A lone arginine stands near one end of a largely nonpolar, helical site on HIV-1 gp41, the envelope subunit that drives membrane fusion. All structures and outcomes here are model predictions, and real binding may differ.

Target: SITLTVQVRKLLSGIVQQQSNLLRAIEAQQHLLKLTVWGIKQLQARVLSGGRGGWLQWDKEISNYTHIIYELIEESQKQQEKNEQELLELDKWANL

Starting binder: QELNPTEQEEAAFRAFSDAMDEASKHLNEEERKILAGFRDEFEDIVKGNGGDPEEFAEKFEAFLDEVERNRQ

This is the structural model for those sequences.
Amino acid sequence: SITLTVQVRKLLSGIVQQQSNLLRAIEAQQHLLKLTVWGIKQLQARVLSGGRGGWLQWDKEISNYTHIIYELIEESQKQQEKNEQELLELDKWANL
Amino acid sequence: QELNPTEQEEAAFRAFSDAMDEASKHLNEEERKILAGFRDEFEDIVKGNGGDPEEFAEKFEAFLDEVERNRQ
Repeated sequence: SITLTVQVRKLLSGIVQQQSNLLRAIEAQQHLLKLTVWGIKQLQARVLSGGRGGWLQWDKEISNYTHIIYELIEESQKQQEKNEQELLELDKWANL
Repeated sequence: QELNPTEQEEAAFRAFSDAMDEASKHLNEEERKILAGFRDEFEDIVKGNGGDPEEFAEKFEAFLDEVERNRQ
């Protein structure tokens, strides 16, 4: 019925808006993680690299954190792609 | 799915703070005070209390340029 279609469209529009907000939050989080990796590497290269023992210790720690952060970014990008596909499907449905 | 930092994300942010703490051991008192300001600014950015990541990066890089220059 027309009334049910309007109600479904309103619900889908709300879901689309929520997904758009989540995508913005994901992008902001990716930016913060990239800043974090950059900042750690800046300190390692420019302040902490003065002694051999010091930079060797931080090299291992930086490698571990960098790996974790890049995996978090990769998972975030995969979720972003899925959300964008879902938004496209929901948007088609909302316009029927 | 929640958008709050996970334990891993929080550990990453703490790693930057820990790196700043370690770096402060190689800095003079004036430089340490400035670096403490950057730590506070980064925390505000992470918590959403204001601040611009790009501006932070530019200022942080300029600070490190000055630290290196003072050591020459």

The binder has three helices and 72 residues. Each round applies swaps to the incumbent, the best design so far.

## Round 1

Gln8Ser/His26Met/Val46Tyr leaves predicted affinity far below that of the starting design, which remains the incumbent. Binder Gln8 rests on target Leu72, while His26 and Val46 only graze the site. The variant cannot be placed reliably, so the cause is unresolved.

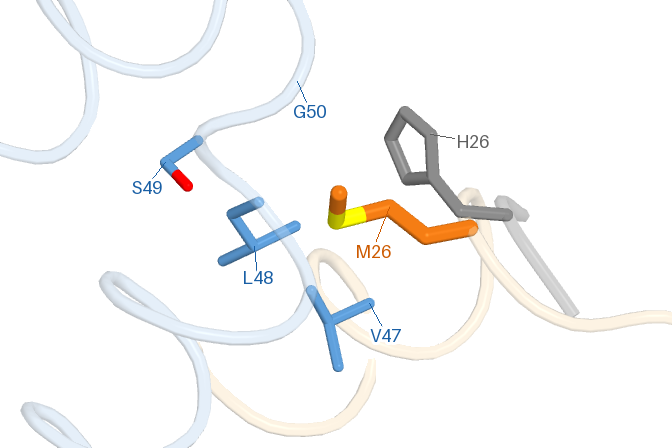
His26Met overlaid on the incumbent's pose near target Val47 and Leu48, with the old side chain gray, the new one orange and the target blue. Only one of the repeated predictions is pictured each time, with dashes for its possible hydrogen bonds; the text follows the consensus of the predictions, so the two can differ.

## Round 2

Ala15Met/Ile45Met/Glu68Gln registers a predicted affinity gain and becomes the incumbent. Binder Met15 keeps alanine's contact with target Tyr65 and adds Ile40, while Met45 settles against target Leu32, which isoleucine only brushed. Gln68 trades a salt bridge to target Arg46 for a hydrogen bond. The flexible methionines plausibly cover more nonpolar surface, though no swap is tested alone.

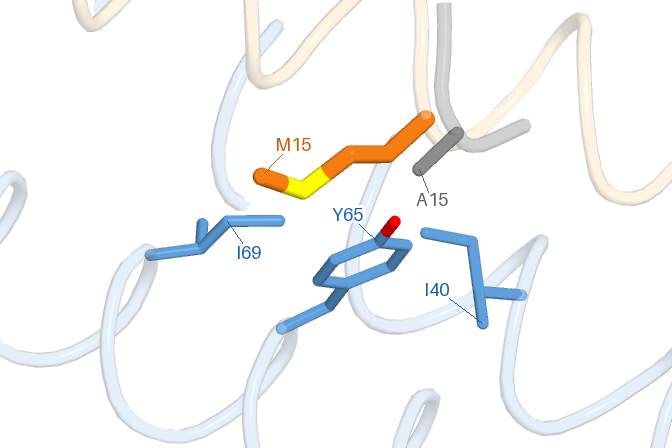
Ala15Met beside target Ile40, Tyr65 and Ile69.

## Round 3

Relative to the incumbent, Met20Phe/Glu61Trp greatly weakens the modelled association. Binder Met20 lies lightly against target Leu43, and Glu61 against target Trp38. Rigid rings may not fit here, but no dependable pose is available to show it.

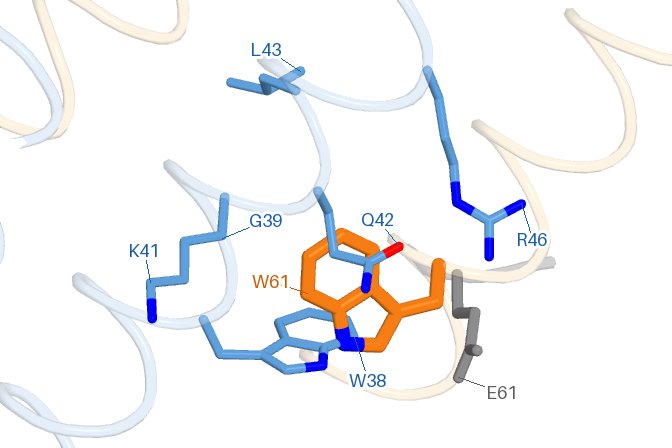
Glu61Trp overlaid on the incumbent's pose near target Trp38 and Gln42.

## Round 4

Glu9Gln/Ala19Val makes for a much better predicted binder and is carried forward. Binder Ala19 touched target Trp58, whereas Val19 nestles among target Ile40, Leu43, Ile62 and Tyr65, suggesting that a small branched side chain fills a hollow between the target's helices. Gln9 keeps target Gln29 and adds Leu32. Binder Gln8 and Asp18 also gain hydrogen bonds to target Gln29 and Tyr65, respectively, while binder Phe13 loses its packing. The two swaps share the credit.

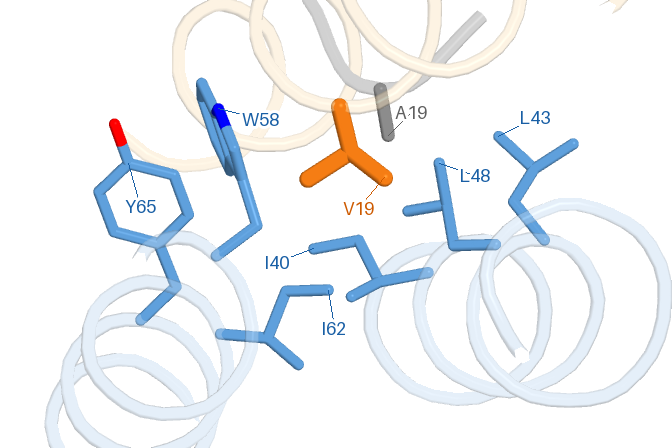
Ala19Val among target Ile40, Leu43, Trp58, Ile62 and Tyr65.

## Round 5

Glu22Ser/Gln68Ile severely impairs predicted binding. Binder Glu22 lies against target Leu48 and hydrogen-bonds to target Trp58, and Gln68 bonds to target Arg46. Serine is probably too short and isoleucine's side chain cannot hydrogen-bond, although the variant's placement is too uncertain to confirm either explanation.

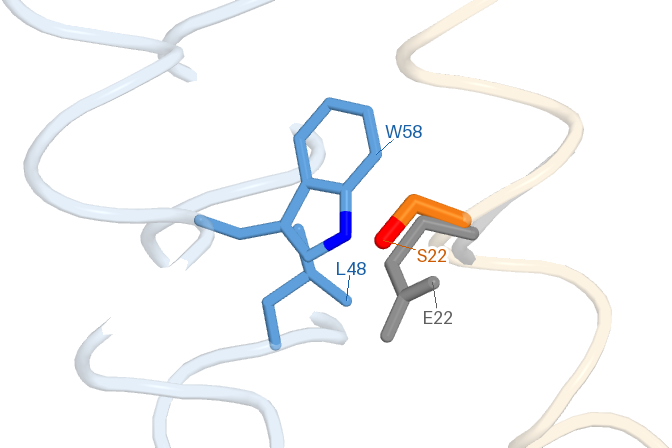
Glu22Ser overlaid on the incumbent's pose beside target Leu48 and Trp58.

## Round 6

With Met15Phe/Phe16Trp, predicted affinity falls far below the incumbent's. Binder Phe15 keeps target Tyr65 but leaves Ile68 and Ile69 for Ile40, Trp58, Glu61 and Ile62. Binder Trp16 retains target Thr36, Gly39 and Ile40 but loses Leu43, and the hydrogen bonds from binder Gln8 and Asp18 disappear. The larger rings may disturb the seating of the first helix.

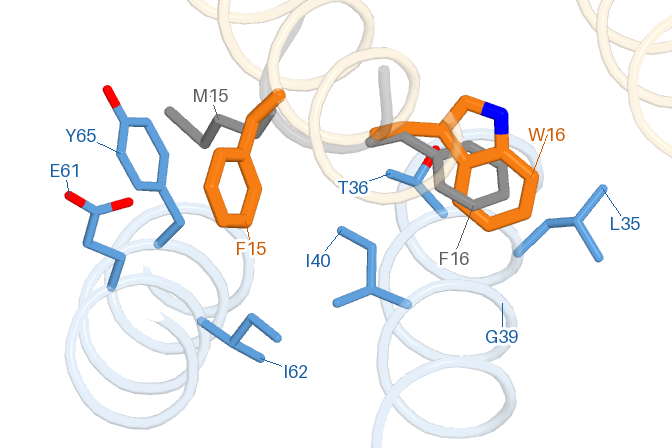
Met15Phe/Phe16Trp near target Thr36, Gly39, Ile40, Ile62 and Tyr65.

## Round 7

Gln9Val/Ala12Leu/Gln68Trp signals a large predicted affinity loss. Binder Leu12 adds target Leu33 and Thr36 to alanine's contact with Ile69, but Val9 loses target Leu32, and Trp68 meets target Arg46 without a hydrogen bond. Binder Gln8 and Arg71 lose their hydrogen bonds too. The added grease apparently fails to compensate for these polar contacts.

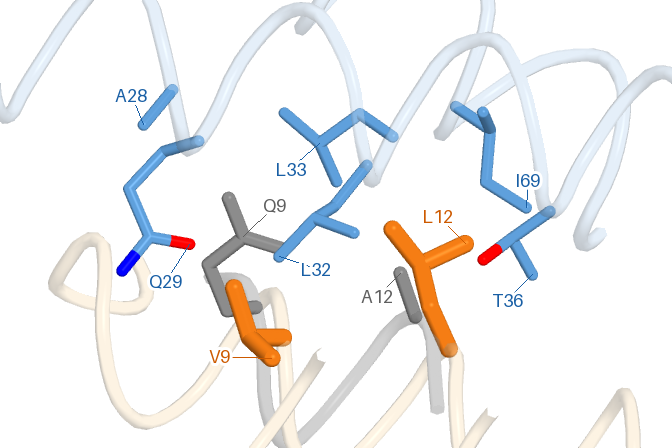
Ala12Leu/Gln9Val near target Gln29, Leu32, Leu33, Thr36 and Ile69.

## Round 8

Compared with the incumbent, His26Ile/Val46Trp/Pro53His weakens the computed association sharply. Binder Ile26 fits closer to target Val47 and Leu48, but Trp46 stays peripheral and His53 gives up proline's packing against target His31. The binder shifts, and its Arg71 loses a hydrogen bond to the backbone of target Val47. That displacement may outweigh the local gain.

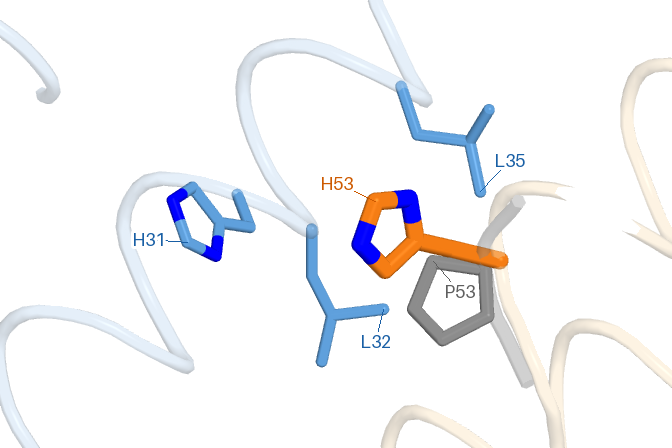
Pro53His near target His31, Leu32 and Leu35.

## Round 9

Gln9Asp/Ala12Arg/Ala57Val yields a far worse predicted binder. Binder Gln9 contacts target Gln29 and Leu32, Ala12 faces target Ile69, and Ala57 faces target Trp38. No reliable complex emerges, but charge beside nonpolar residues and crowding at the alanine positions are both plausible causes.

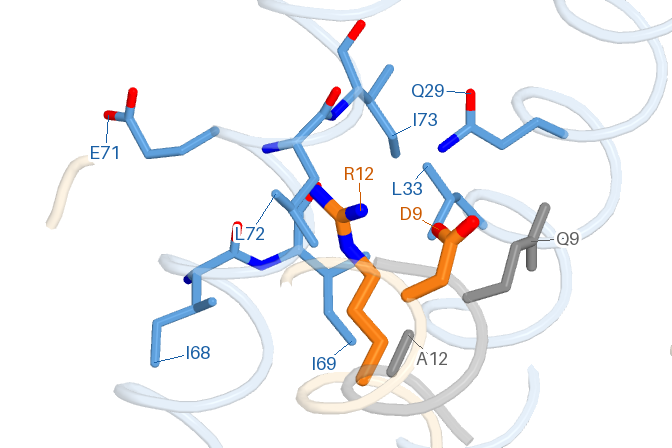
Ala12Arg/Gln9Asp overlaid on the incumbent's pose near target Gln29, Leu33, Ile69 and Leu72.

## Round 10

Asp18Tyr/Met45Gln/Pro53Phe heavily impairs modelled binding. Binder Tyr18 adds contact with target Trp58 but forfeits aspartate's hydrogen bond to Tyr65, and binder Glu22 loses its bond to that tryptophan. Polar Gln45 loosens from target Leu32, while Phe53 extends from target His31 to Leu32 and Leu35. Broader aromatic contact seems not to repay the losses.

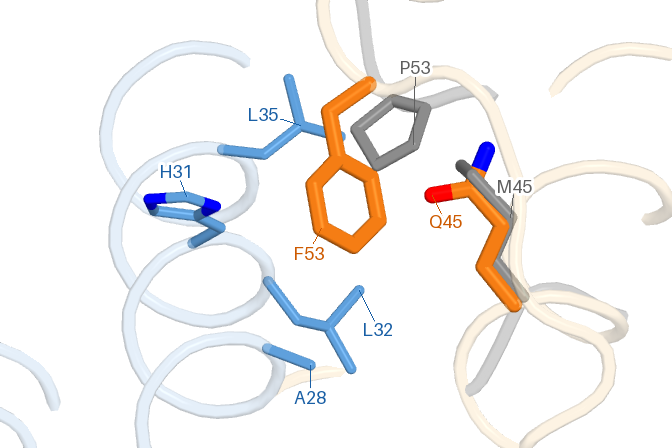
Pro53Phe/Met45Gln beside target His31, Leu32 and Leu35.

## Round 11

Predicted affinity drops with Glu22Asp/Glu54Asp. Binder Asp22 still bonds to target Trp58 but no longer reaches Leu48, while Asp54 gains a hydrogen bond to target His31, which glutamate only skimmed. Binder Gln8 and Asp18 lose their hydrogen bonds, so shortening these acids may cost more than it supplies.

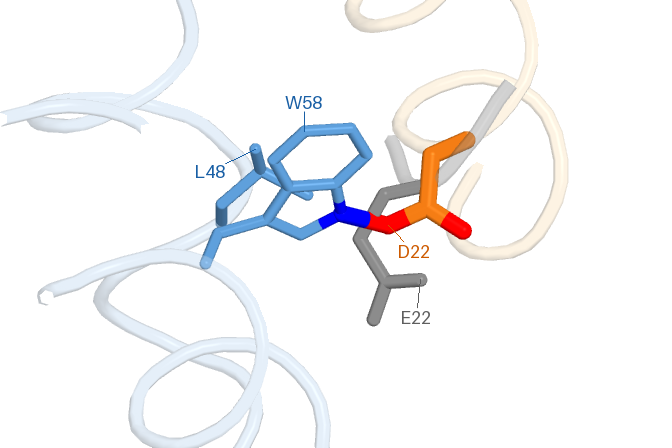
Glu22Asp beside target Leu48 and Trp58.

## Round 12

Asp65Glu/Arg71Leu brings a steep predicted affinity loss. Binder Asp65 forms a salt bridge with target Arg46, and Arg71 bonds to the backbone of target Val47. Glutamate keeps the charge but changes its reach, and leucine's side chain cannot donate a hydrogen bond. Without a trustworthy pose, either could be responsible.

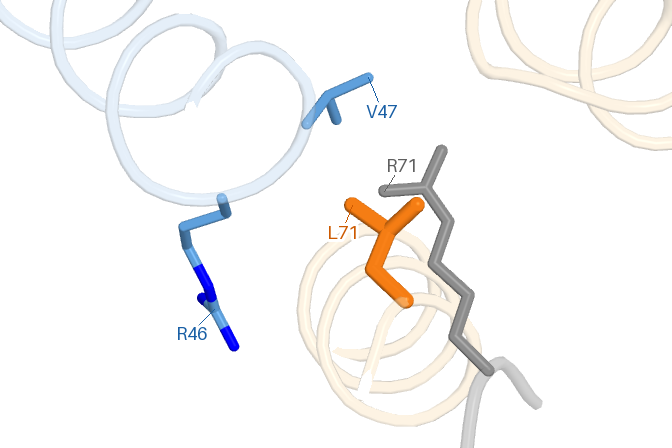
Arg71Leu overlaid on the incumbent's pose near target Arg46 and Val47.

## Round 13

Phe56Ser/Leu64Val/Asp65Ser leaves the modelled association much weaker than the incumbent's. Binder Phe56 covers target Leu35, Leu64 lies against target Gln42 and Arg46, and Asp65 pairs with that arginine. The swaps presumably strip both packing and charge from the third helix, though the resulting arrangement is uncertain.

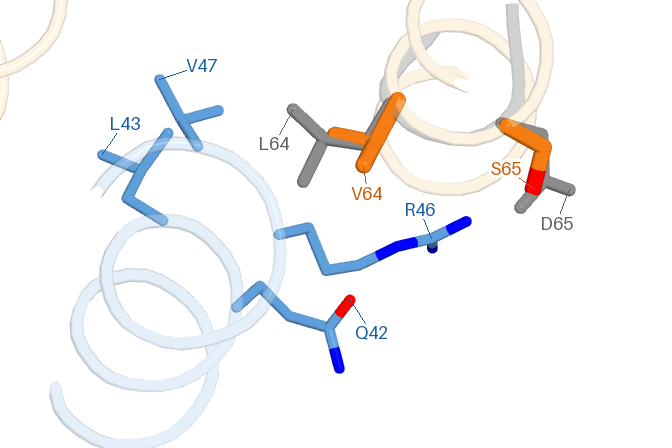
Leu64Val/Asp65Ser overlaid on the incumbent's pose near target Gln42, Leu43 and Arg46.

## Round 14

Met20Tyr/Pro53Asn/Gln68Tyr makes for a much poorer predicted binder, with no credible pose. The swaps replace the binder's contacts with target Leu43, His31 and Arg46, respectively. As in round 3, a ring at position 20 may be too bulky, but neither round isolates it.

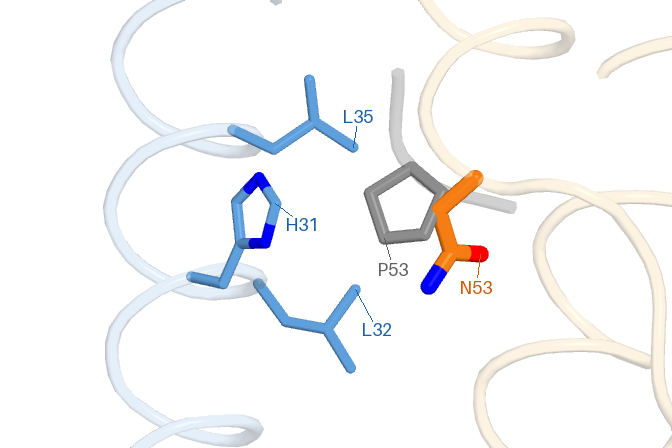
Pro53Asn overlaid on the incumbent's pose near target His31, Leu32 and Leu35.

## Round 15

Phe16Leu/Leu27His/Glu54Ala greatly impairs computed binding. Binder Phe16 spans target Thr36, Gly39, Ile40 and Leu43, whereas Leu27 and Glu54 are marginal to the interface. Losing the flat ring over the glycine is the likeliest cause, although the variant's pose is unresolved.

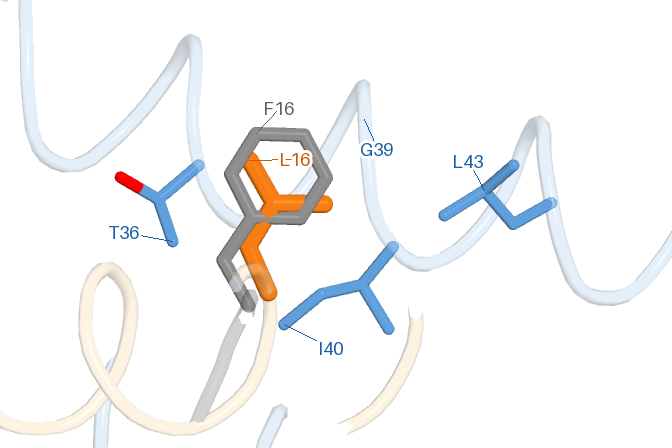
Phe16Leu overlaid on the incumbent's pose beside target Thr36, Gly39, Ile40 and Leu43.

## Round 16

Predicted affinity declines with Pro5Phe/Met15Ala/Gln68Glu. Binder Phe5 gains packing against target Gln29 and Leu32, and Glu68 restores the salt bridge to target Arg46. However, Ala15 keeps only target Tyr65, giving up Ile68 and Ile69, and the hydrogen bonds from binder Gln8 and Asp18 vanish. Two swaps reverse changes from round 2, so the result fits a role for methionine's reach without proving it.

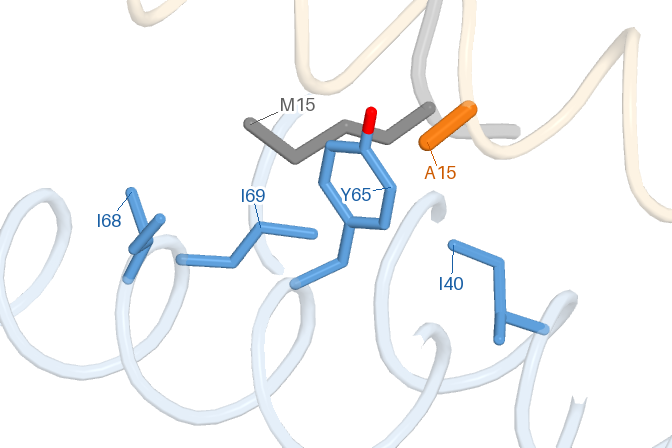
Met15Ala near target Ile40, Tyr65, Ile68 and Ile69.

## What the predictions favor

The best design is the round 4 incumbent, Glu9Gln/Ala15Met/Ala19Val/Ile45Met/Glu68Gln, which is predicted to bind far better than the start.

Final binder: QELNPTEQQEAAFRMFSDVMDEASKHLNEEERKILAGFRDEFEDMVKGNGGDPEEFAEKFEAFLDEVQRNRQ

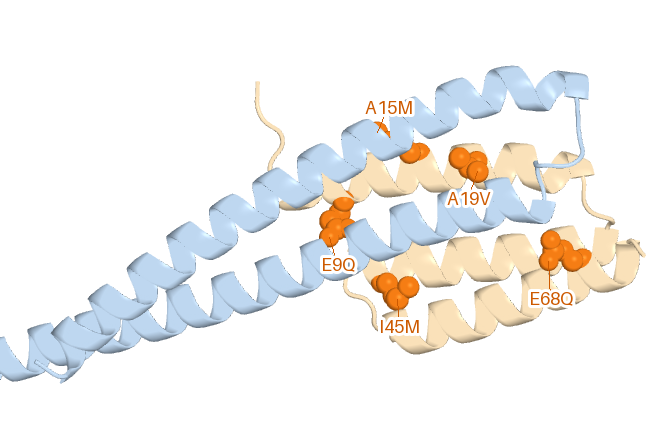
The final complex, with the target pale blue, the binder pale orange and the changed side chains as orange spheres.

Because swaps always come in groups, preferences at single positions are inferences. The predictions favor a closely fitted nonpolar core on the binder's first helix: flexible Met15 against target Tyr65, Ile68 and Ile69, flat Phe16 over target Gly39, compact Val19 between target Ile40 and Ile62, and Met20 on target Leu43. On the other helices, binder Met45 covers target Leu32, Phe42 and Phe56 cover target Leu35, and Phe60 meets target Trp38 and Leu43.

Around this core, the favored design has polar side chains of suitable length. Binder Gln8, Asp18 and Glu22 bond to target Gln29, Tyr65 and Trp58, respectively. Binder Asp65 and Gln68 engage target Arg46, and Arg71 reaches the backbone of target Val47.

The predictions argue against enlarging binder Ala12, Phe16, Met20 or Ala57, shrinking the core side chains, replacing Pro53, or trading these hydrogen bonds for nonpolar bulk.